The target is a DUF503 domain-containing protein from Thermotogota.

Target sequence: MNIGVVNLRVRLFGVRSLKEKRGILRRLMNDLRKKYNISISEVGAHDSKNFFEIGIAMVNTDKAFIEKVFDAIIDYLELYPGMEVEEAEREVW

Starting antibody Fv, with heavy (HC) and light (LC) chains each numbered sequentially: VH: QVQLVQSGAEVKKPGSSVKVSCKASGYTSKGDTINWVRQAPGQGLEYLGIININRGATNYNEKFKGRVTITADKSTSTAYMELSSLRSEDTAVYYCARQDSVRGPYVGEFGVWGQGTMVTVSS VL: DVVMTQSPLSLPVTLGQPASISCRSSQSLVDSDGYTFLYWFQQRPGQSPRRLIYQGSYRDSGVPDRFSGSGSGTDFTLKISRVEAEDVGVYYCMQGRELIVTFGQGTKLEIK

Computed backbone of the complex, before any changes:
Amino acid sequence: MNIGVVNLRVRLFGVRSLKEKRGILRRLMNDLRKKYNISISEVGAHDSKNFFEIGIAMVNTDKAFIEKVFDAIIDYLELYPGMEVEEAEREVW
Amino acid sequence: QVQLVQSGAEVKKPGSSVKVSCKASGYTSKGDTINWVRQAPGQGLEYLGIININRGATNYNEKFKGRVTITADKSTSTAYMELSSLRSEDTAVYYCARQDSVRGPYVGEFGVWGQGTMVTVSS
Amino acid sequence: DVVMTQSPLSLPVTLGQPASISCRSSQSLVDSDGYTFLYWFQQRPGQSPRRLIYQGSYRDSGVPDRFSGSGSGTDFTLKISRVEAEDVGVYYCMQGRELIVTFGQGTKLEIK
Repeated sequence: MNIGVVNLRVRLFGVRSLKEKRGILRRLMNDLRKKYNISISEVGAHDSKNFFEIGIAMVNTDKAFIEKVFDAIIDYLELYPGMEVEEAEREVW
Repeated sequence: QVQLVQSGAEVKKPGSSVKVSCKASGYTSKGDTINWVRQAPGQGLEYLGIININRGATNYNEKFKGRVTITADKSTSTAYMELSSLRSEDTAVYYCARQDSVRGPYVGEFGVWGQGTMVTVSS
Repeated sequence: DVVMTQSPLSLPVTLGQPASISCRSSQSLVDSDGYTFLYWFQQRPGQSPRRLIYQGSYRDSGVPDRFSGSGSGTDFTLKISRVEAEDVGVYYCMQGRELIVTFGQGTKLEIK
């Protein structure tokens, strides 16, 4: 059994209120949960409209598959207009 | 004022590939994306995929995955769409459209469109 | 995939009369905080598509006020209060809820 975790800090451009950020993040996390077999939550920057931080966890029998899923999630975030992944801290064991 | 200027019309044989360019001129922003859409003669709009020019991330409509490759050159603010193994059904006008980051992280806004590139596939 | 269904597909209209185009989605395009992921585009003969309405009801810059968008959930409408000759073309709805967007089939508006 392999366990993967990743913490992501994402910069937001063009977001004008915390309400707007929270709506975006709610939709994003729900979309990622539908697409991937992961646990995901907001883990920091709760009161910032310019950033969010999310933690993601996954189990699998294949470490390379876990890494591939985390890469795909980062790419997905990079496709949203007005998002930039600033930090990604991952560990798979 | 952002403008999207596409490369000129192409005539191709079946089985070959085509690469259409889309240059963004004027103000652009770090999180902007370029989307590709096509329209066969007399038909509706069909989405192909998306690229973030600056980060290089891409996503494709599953219908075209494996035949379409979207790339970018951020130094020239140019996106490219390459379609391989061309068939007569691929005859269409190919459009690029921009989603800017100034309005926030909302996909599907498509406020700016290129002029279109006619690709004709005939034997 | 979110399926977008337009009606009618052909819409002959007398100059000066109202026109109405319907768009239905297979899933809700309105989120819990009220954001609407529905867009309307106009394509005049021989031209690129042009955005008319974003977020369900907001007119884009330079779009005449005779165009209006409305609706909620899965049912949306584009209205033209008084059709002018320049309004001839094909109208598309589009969903922007998913990263891979989808379009309605198009509605061809013609002057009869």

All structures and binding outcomes here are computed, not measured.

Consider HC A57S with LC R97L. Does this pair raise, lower, or preserve binding to the target?

Prediction: It lowers binding. HC S57 keeps alanine's packing against target D75 and L79 and adds hydrogen bonds to D75 and E78. However, LC L97 gives up arginine's salt bridge to target D31 and its packing against R27, while HC R55 loses its bridge to target E84. The lost charge pairs may outweigh the new bonds. The starting design remains the parent, the best design so far, on which each round builds.

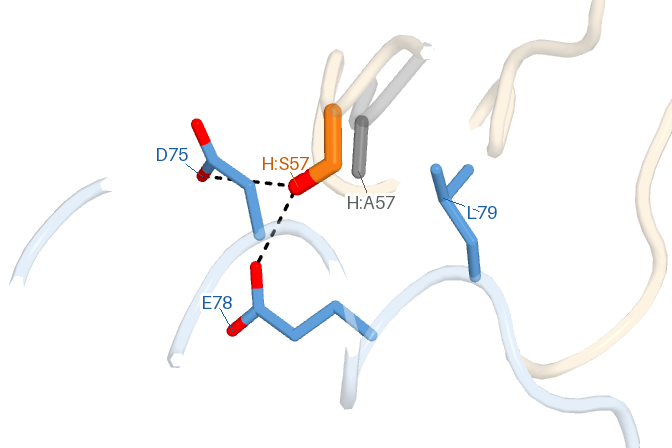
HC A57S, with the old side chain gray, the new one orange, and target D75, E78 and L79 blue. In every panel, a dashed line is a polar contact in that particular model; the description keeps to bonds found in a majority of the models.

Does HC G104K with LC D33Q improve binding, or is it a liability?

Prediction: It's a serious liability, and the parent stays. LC Q33 settles against target G23, but HC K104 only grazes target G14, and HC N59 leaves target L79. These small shifts hardly explain the decline, though the HC loop may need glycine's flexibility.

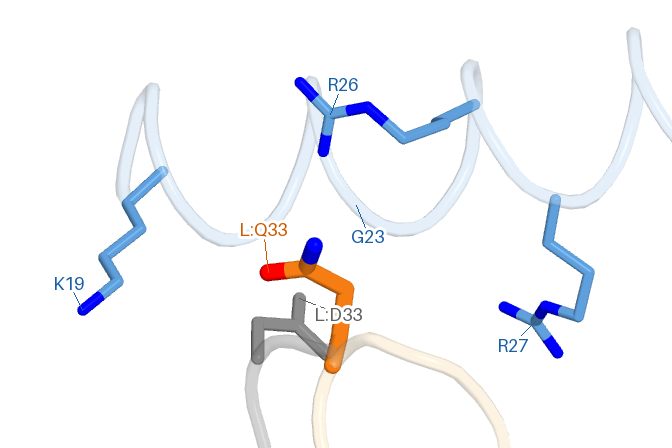
LC D33Q near target K19, G23, R26 and R27.

If we introduce HC K30R and HC T58M, should we expect the binder to improve?

Prediction: No, expect no meaningful change. HC R30 preserves lysine's salt bridge to target E84, although it sits near the similarly charged target R11. HC position 58 only brushes target L79 with either side chain. Neither edit is kept.

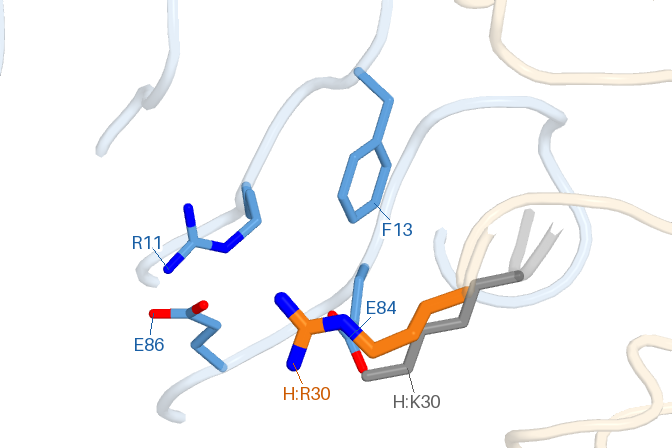
HC K30R beside target R11, F13, E84 and E86.

Would HC Q99Y with LC D33Q be considered affinity-maturing?

Prediction: No, it erodes affinity. HC Y99 extends glutamine's contact with target P81 to G82, and HC S101 reaches target F13, but HC A57 slips off target D75. LC position 33 stays marginal. The contacts offer no clear cause, and both edits are dropped.

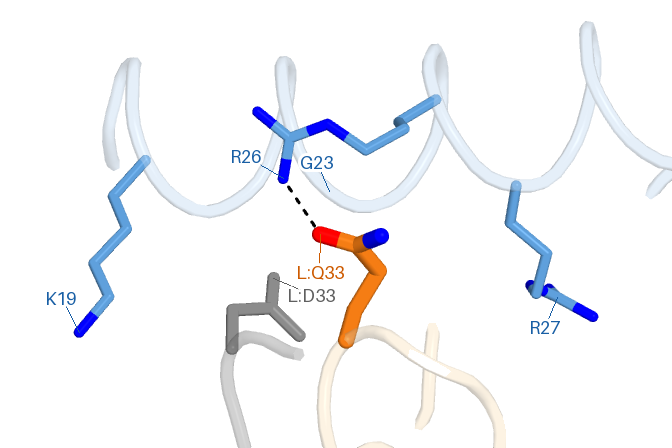
LC D33Q with target G23, R26 and R27.

How does the variant with HC I51Y and LC R97Y fare against the target compared with the parent?

Prediction: It fares far worse and is set aside. No reliable bound arrangement emerges. In the parent, HC I51 hardly meets target L79, while LC R97 pairs with target D31. Tyrosine cannot supply that charge, and at HC position 51 its bulk may disturb the loop.

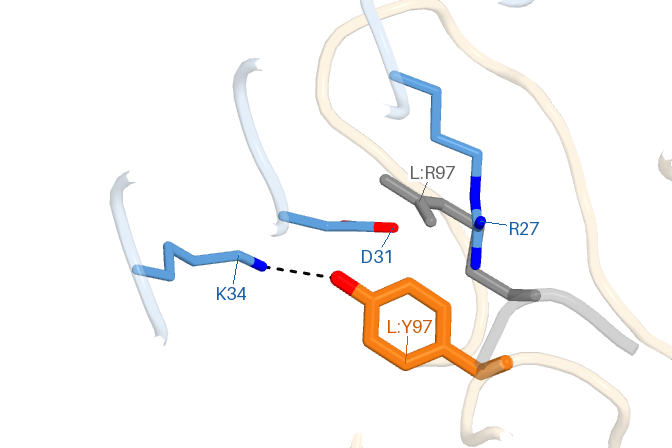
LC R97Y with target R27, D31 and K34.

Consider HC N52F with HC R103Y. Does binding rise, fall, or hold?

Prediction: It falls sharply, so the parent stands. HC N52 hydrogen-bonds to the backbone of target E78, which a phenylalanine side chain cannot do, whereas HC R103 only skims target G14. Losing that bond is a plausible cause, but the variant's placement is too uncertain to tell.

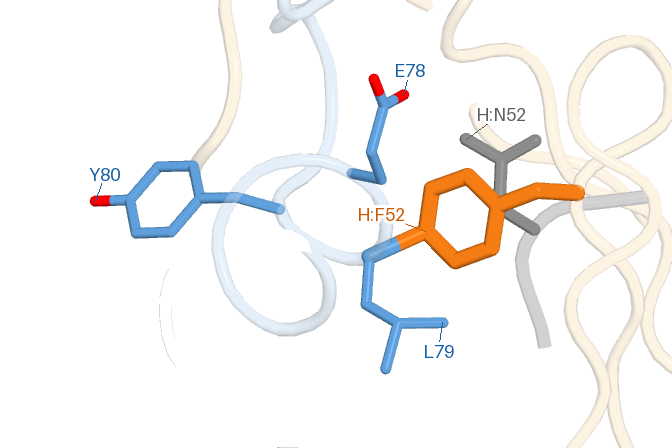
HC N52F with target E78, L79 and Y80.

Do HC S101L, HC P105I and LC R97L improve binding, or are they a liability?

Prediction: Together they're a major liability, and none is kept. The edits remove a rigid proline lying against target I24, Y80 and M83, along with the arginine that pairs with target D31. HC S101 has no steady contact to lose. The variant's own contacts cannot be modelled reliably.

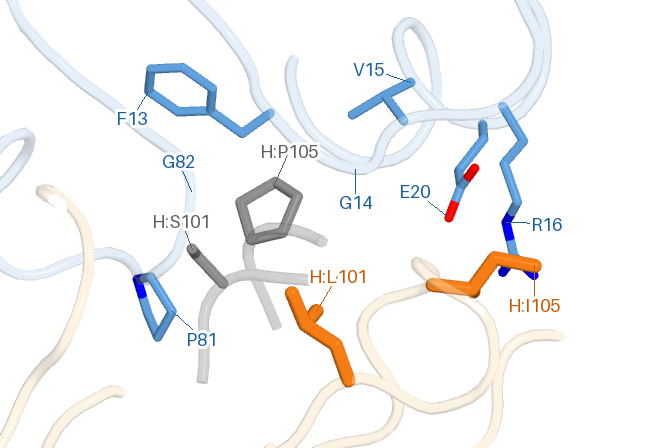
HC P105I and S101L, overlaid on the parent's pose, near target F13, E20 and P81.

If we introduce HC Y106W and LC F37D, should we expect improvement?

Prediction: No, expect a steep decline. HC W106 rests against target E20 but lacks tyrosine's hydrogen bond to it and its packing with I24. LC D37 replaces aromatic packing against target R27 with a salt bridge, and HC N59 leaves target L79. The new charge pair apparently cannot cover these losses, and the parent stays.

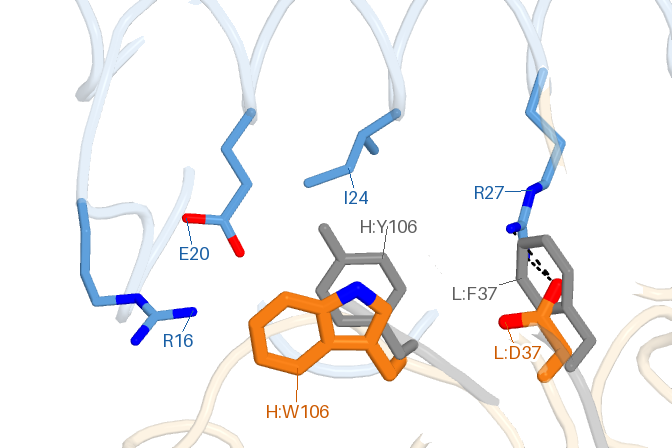
HC Y106W and LC F37D near target E20, I24 and R27.

Would HC Q99R, HC F110L and LC I100P mature affinity?

Prediction: No, they erode it severely and are discarded. In the parent, only HC Q99 of the three steadily touches the target, at P81. The other two may support the loops from within, but the variant gives no trustworthy complex in which to check this.

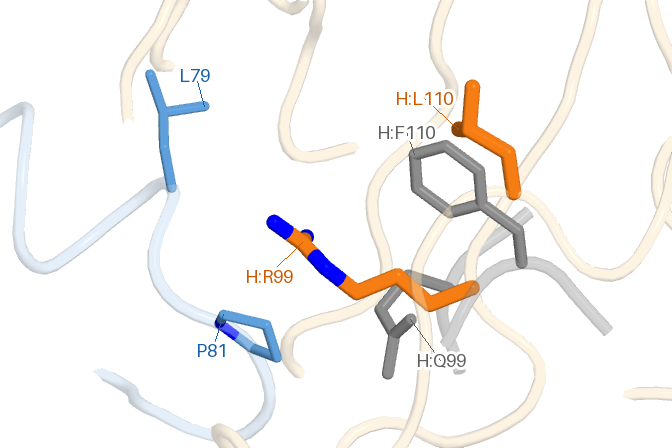
HC Q99R and F110L with target L79 and P81.

How does HC N59V with HC Y106D fare compared with the parent?

Prediction: It fares much worse, with no dependable binding geometry, and is dropped. The parent's HC N59 lies against target L79, while HC Y106 contacts target I24 and hydrogen-bonds to E20. Aspartate removes the ring and might repel E20, though this round cannot separate the edits.

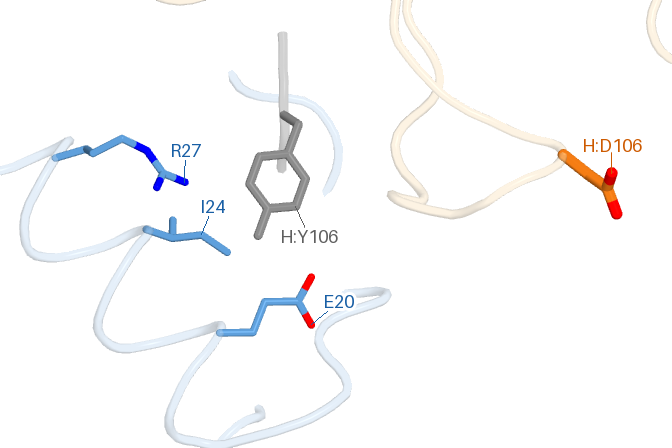
HC Y106D, overlaid on the parent's pose, near target E20, I24 and R27.

Consider HC K30T, HC Q99S and LC R97V. Do they raise, lower, or preserve binding?

Prediction: They lower it greatly. The shorter side chains lose, respectively, a salt bridge to target E84, packing against target P81 and a salt bridge to target D31. LC V97 gains a backbone hydrogen bond to target R27, but LC D31 stops pairing with that arginine. Lost charge complementarity is a likely cause, and the parent stands.

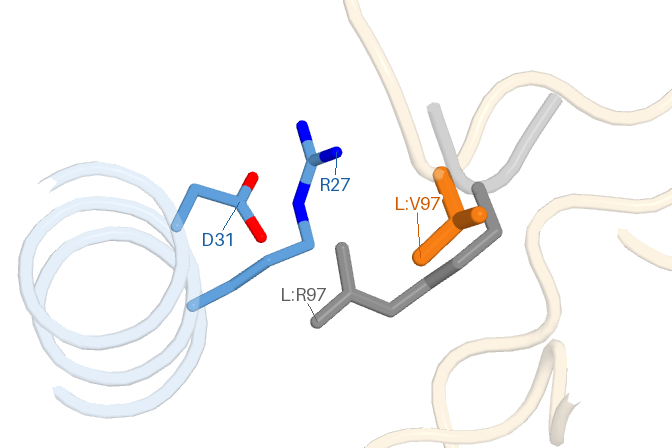
LC R97V beside target R27 and D31.

Do HC G31I, LC D31G and LC T36I improve binding, or are they a liability?

Prediction: They improve binding, and all three enter the new parent. HC I31 packs against target F13 and G82, where glycine offers almost no surface. LC G31 gives up the salt bridge to target R27, and LC position 36 still makes no steady contact.

Nearby, HC P105 and V107 gain packing against target G82 and P81, while HC K30, A57 and N59 lose some of theirs. The added hydrophobic contact may drive the gain, but no edit is tested alone.

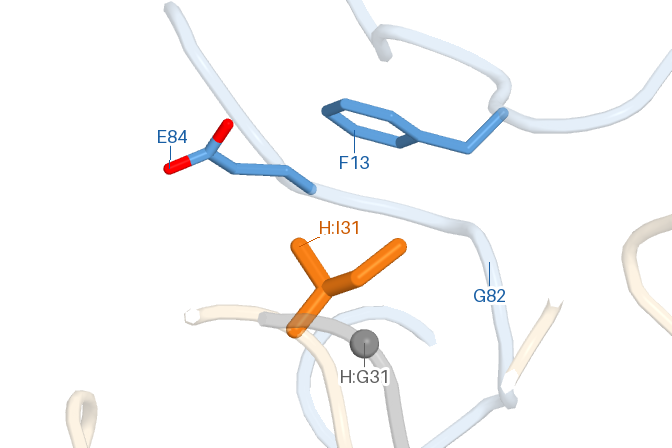
HC G31I beside target F13, G82 and E84.

If we introduce HC A57V and HC V102Y, should we expect the binder to improve?

Prediction: Yes, improvement is expected, and both edits carry forward. The parent's HC A57 reaches only target L79, whereas branched valine also meets D75 and E78. HC Y102 loses valine's backbone hydrogen bond to target R16 and merely brushes G14. Fuller packing at HC position 57 seems the likelier explanation.

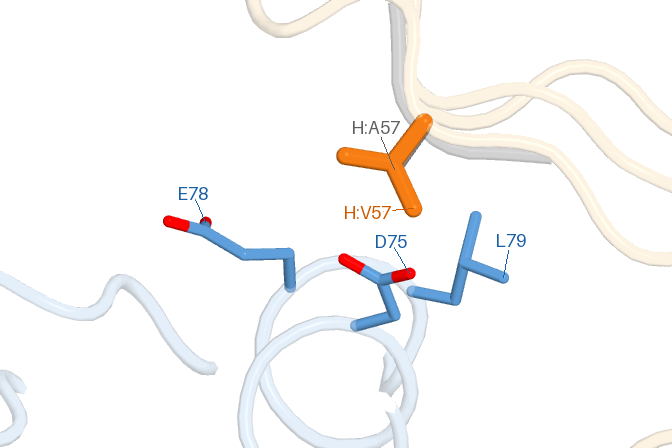
HC A57V beside target D75, E78 and L79.

Would HC Q99N, HC G108D and LC V101P count as affinity-maturing?

Prediction: No, they erode affinity heavily, and the parent stays. The shorter HC N99 no longer reaches target P81, and the other two positions have no steady contact before or after. HC P105 leaves target Y80, G82 and M83, while HC S101 and Y106 gain hydrogen bonds to target G82 and R27. The loop appears to rearrange, but the contacts alone don't explain the decline.

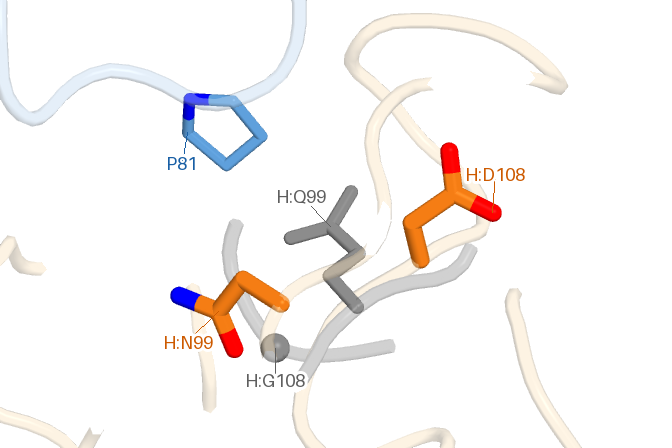
HC Q99N and G108D near target P81.

How does HC I53P with HC Q99N fare compared with the parent?

Prediction: It fares better, and both edits are kept. Neither new residue steadily touches the target. HC S101 takes over packing against target P81 from HC Q99 and forms a backbone-to-backbone hydrogen bond with target G82, while HC Y102 meets target F13. The benefit therefore looks indirect, perhaps through loop shape.

HC P105 loses the same contacts as in the previous round. Since both rounds include HC Q99N, the difference points to its accompanying edits.

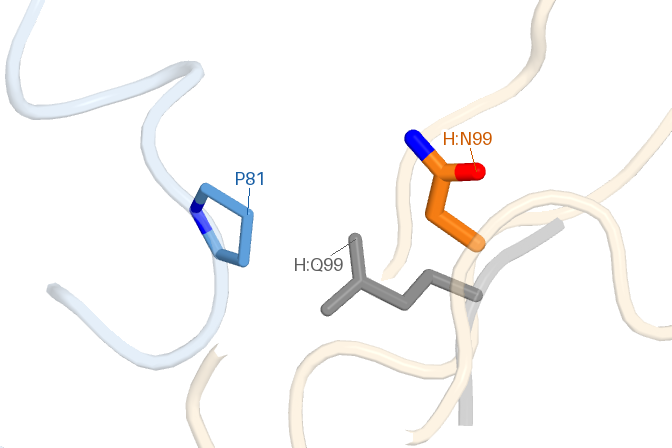
HC Q99N near target P81.

The best design carries HC G31I, I53P, A57V, Q99N and V102Y, plus LC D31G and T36I. It is predicted to bind far better than the start, with a confidently modelled interface.

Final sequence: VH: QVQLVQSGAEVKKPGSSVKVSCKASGYTSKIDTINWVRQAPGQGLEYLGIINPNRGVTNYNEKFKGRVTITADKSTSTAYMELSSLRSEDTAVYYCARNDSYRGPYVGEFGVWGQGTMVTVSS VL: DVVMTQSPLSLPVTLGQPASISCRSSQSLVGSDGYIFLYWFQQRPGQSPRRLIYQGSYRDSGVPDRFSGSGSGTDFTLKISRVEAEDVGVYYCMQGRELIVTFGQGTKLEIK

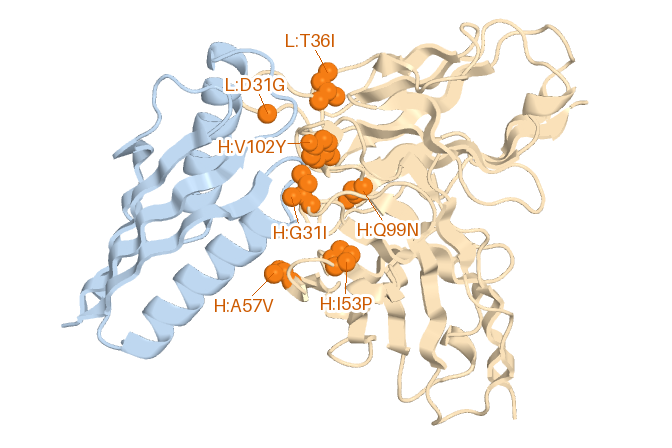
The final complex, with the target pale blue, the binder pale orange and side chains changed from the start as orange spheres.

What does this target want from a binder?

The predictions favor hydrophobic cover in two places: HC I31 and Y102 against target F13, and HC I50, HC V57 and LC L99 around target L79. They favor positive side chains opposite the target's acids, with HC K30 at E84, HC R55 at E78 and E84, and LC R97 at D31. Small polar HC N52 and S101 bond to the target backbone. Aromatic HC Y106 and LC F37 lie against target R27, which also pairs with acidic LC D33.

The predictions disfavor removing the charge at LC R97, replacing HC N52 or Y106, and placing proline at LC position 100 or 101. Each caution rests on combined edits, so the blame on any single one is an inference.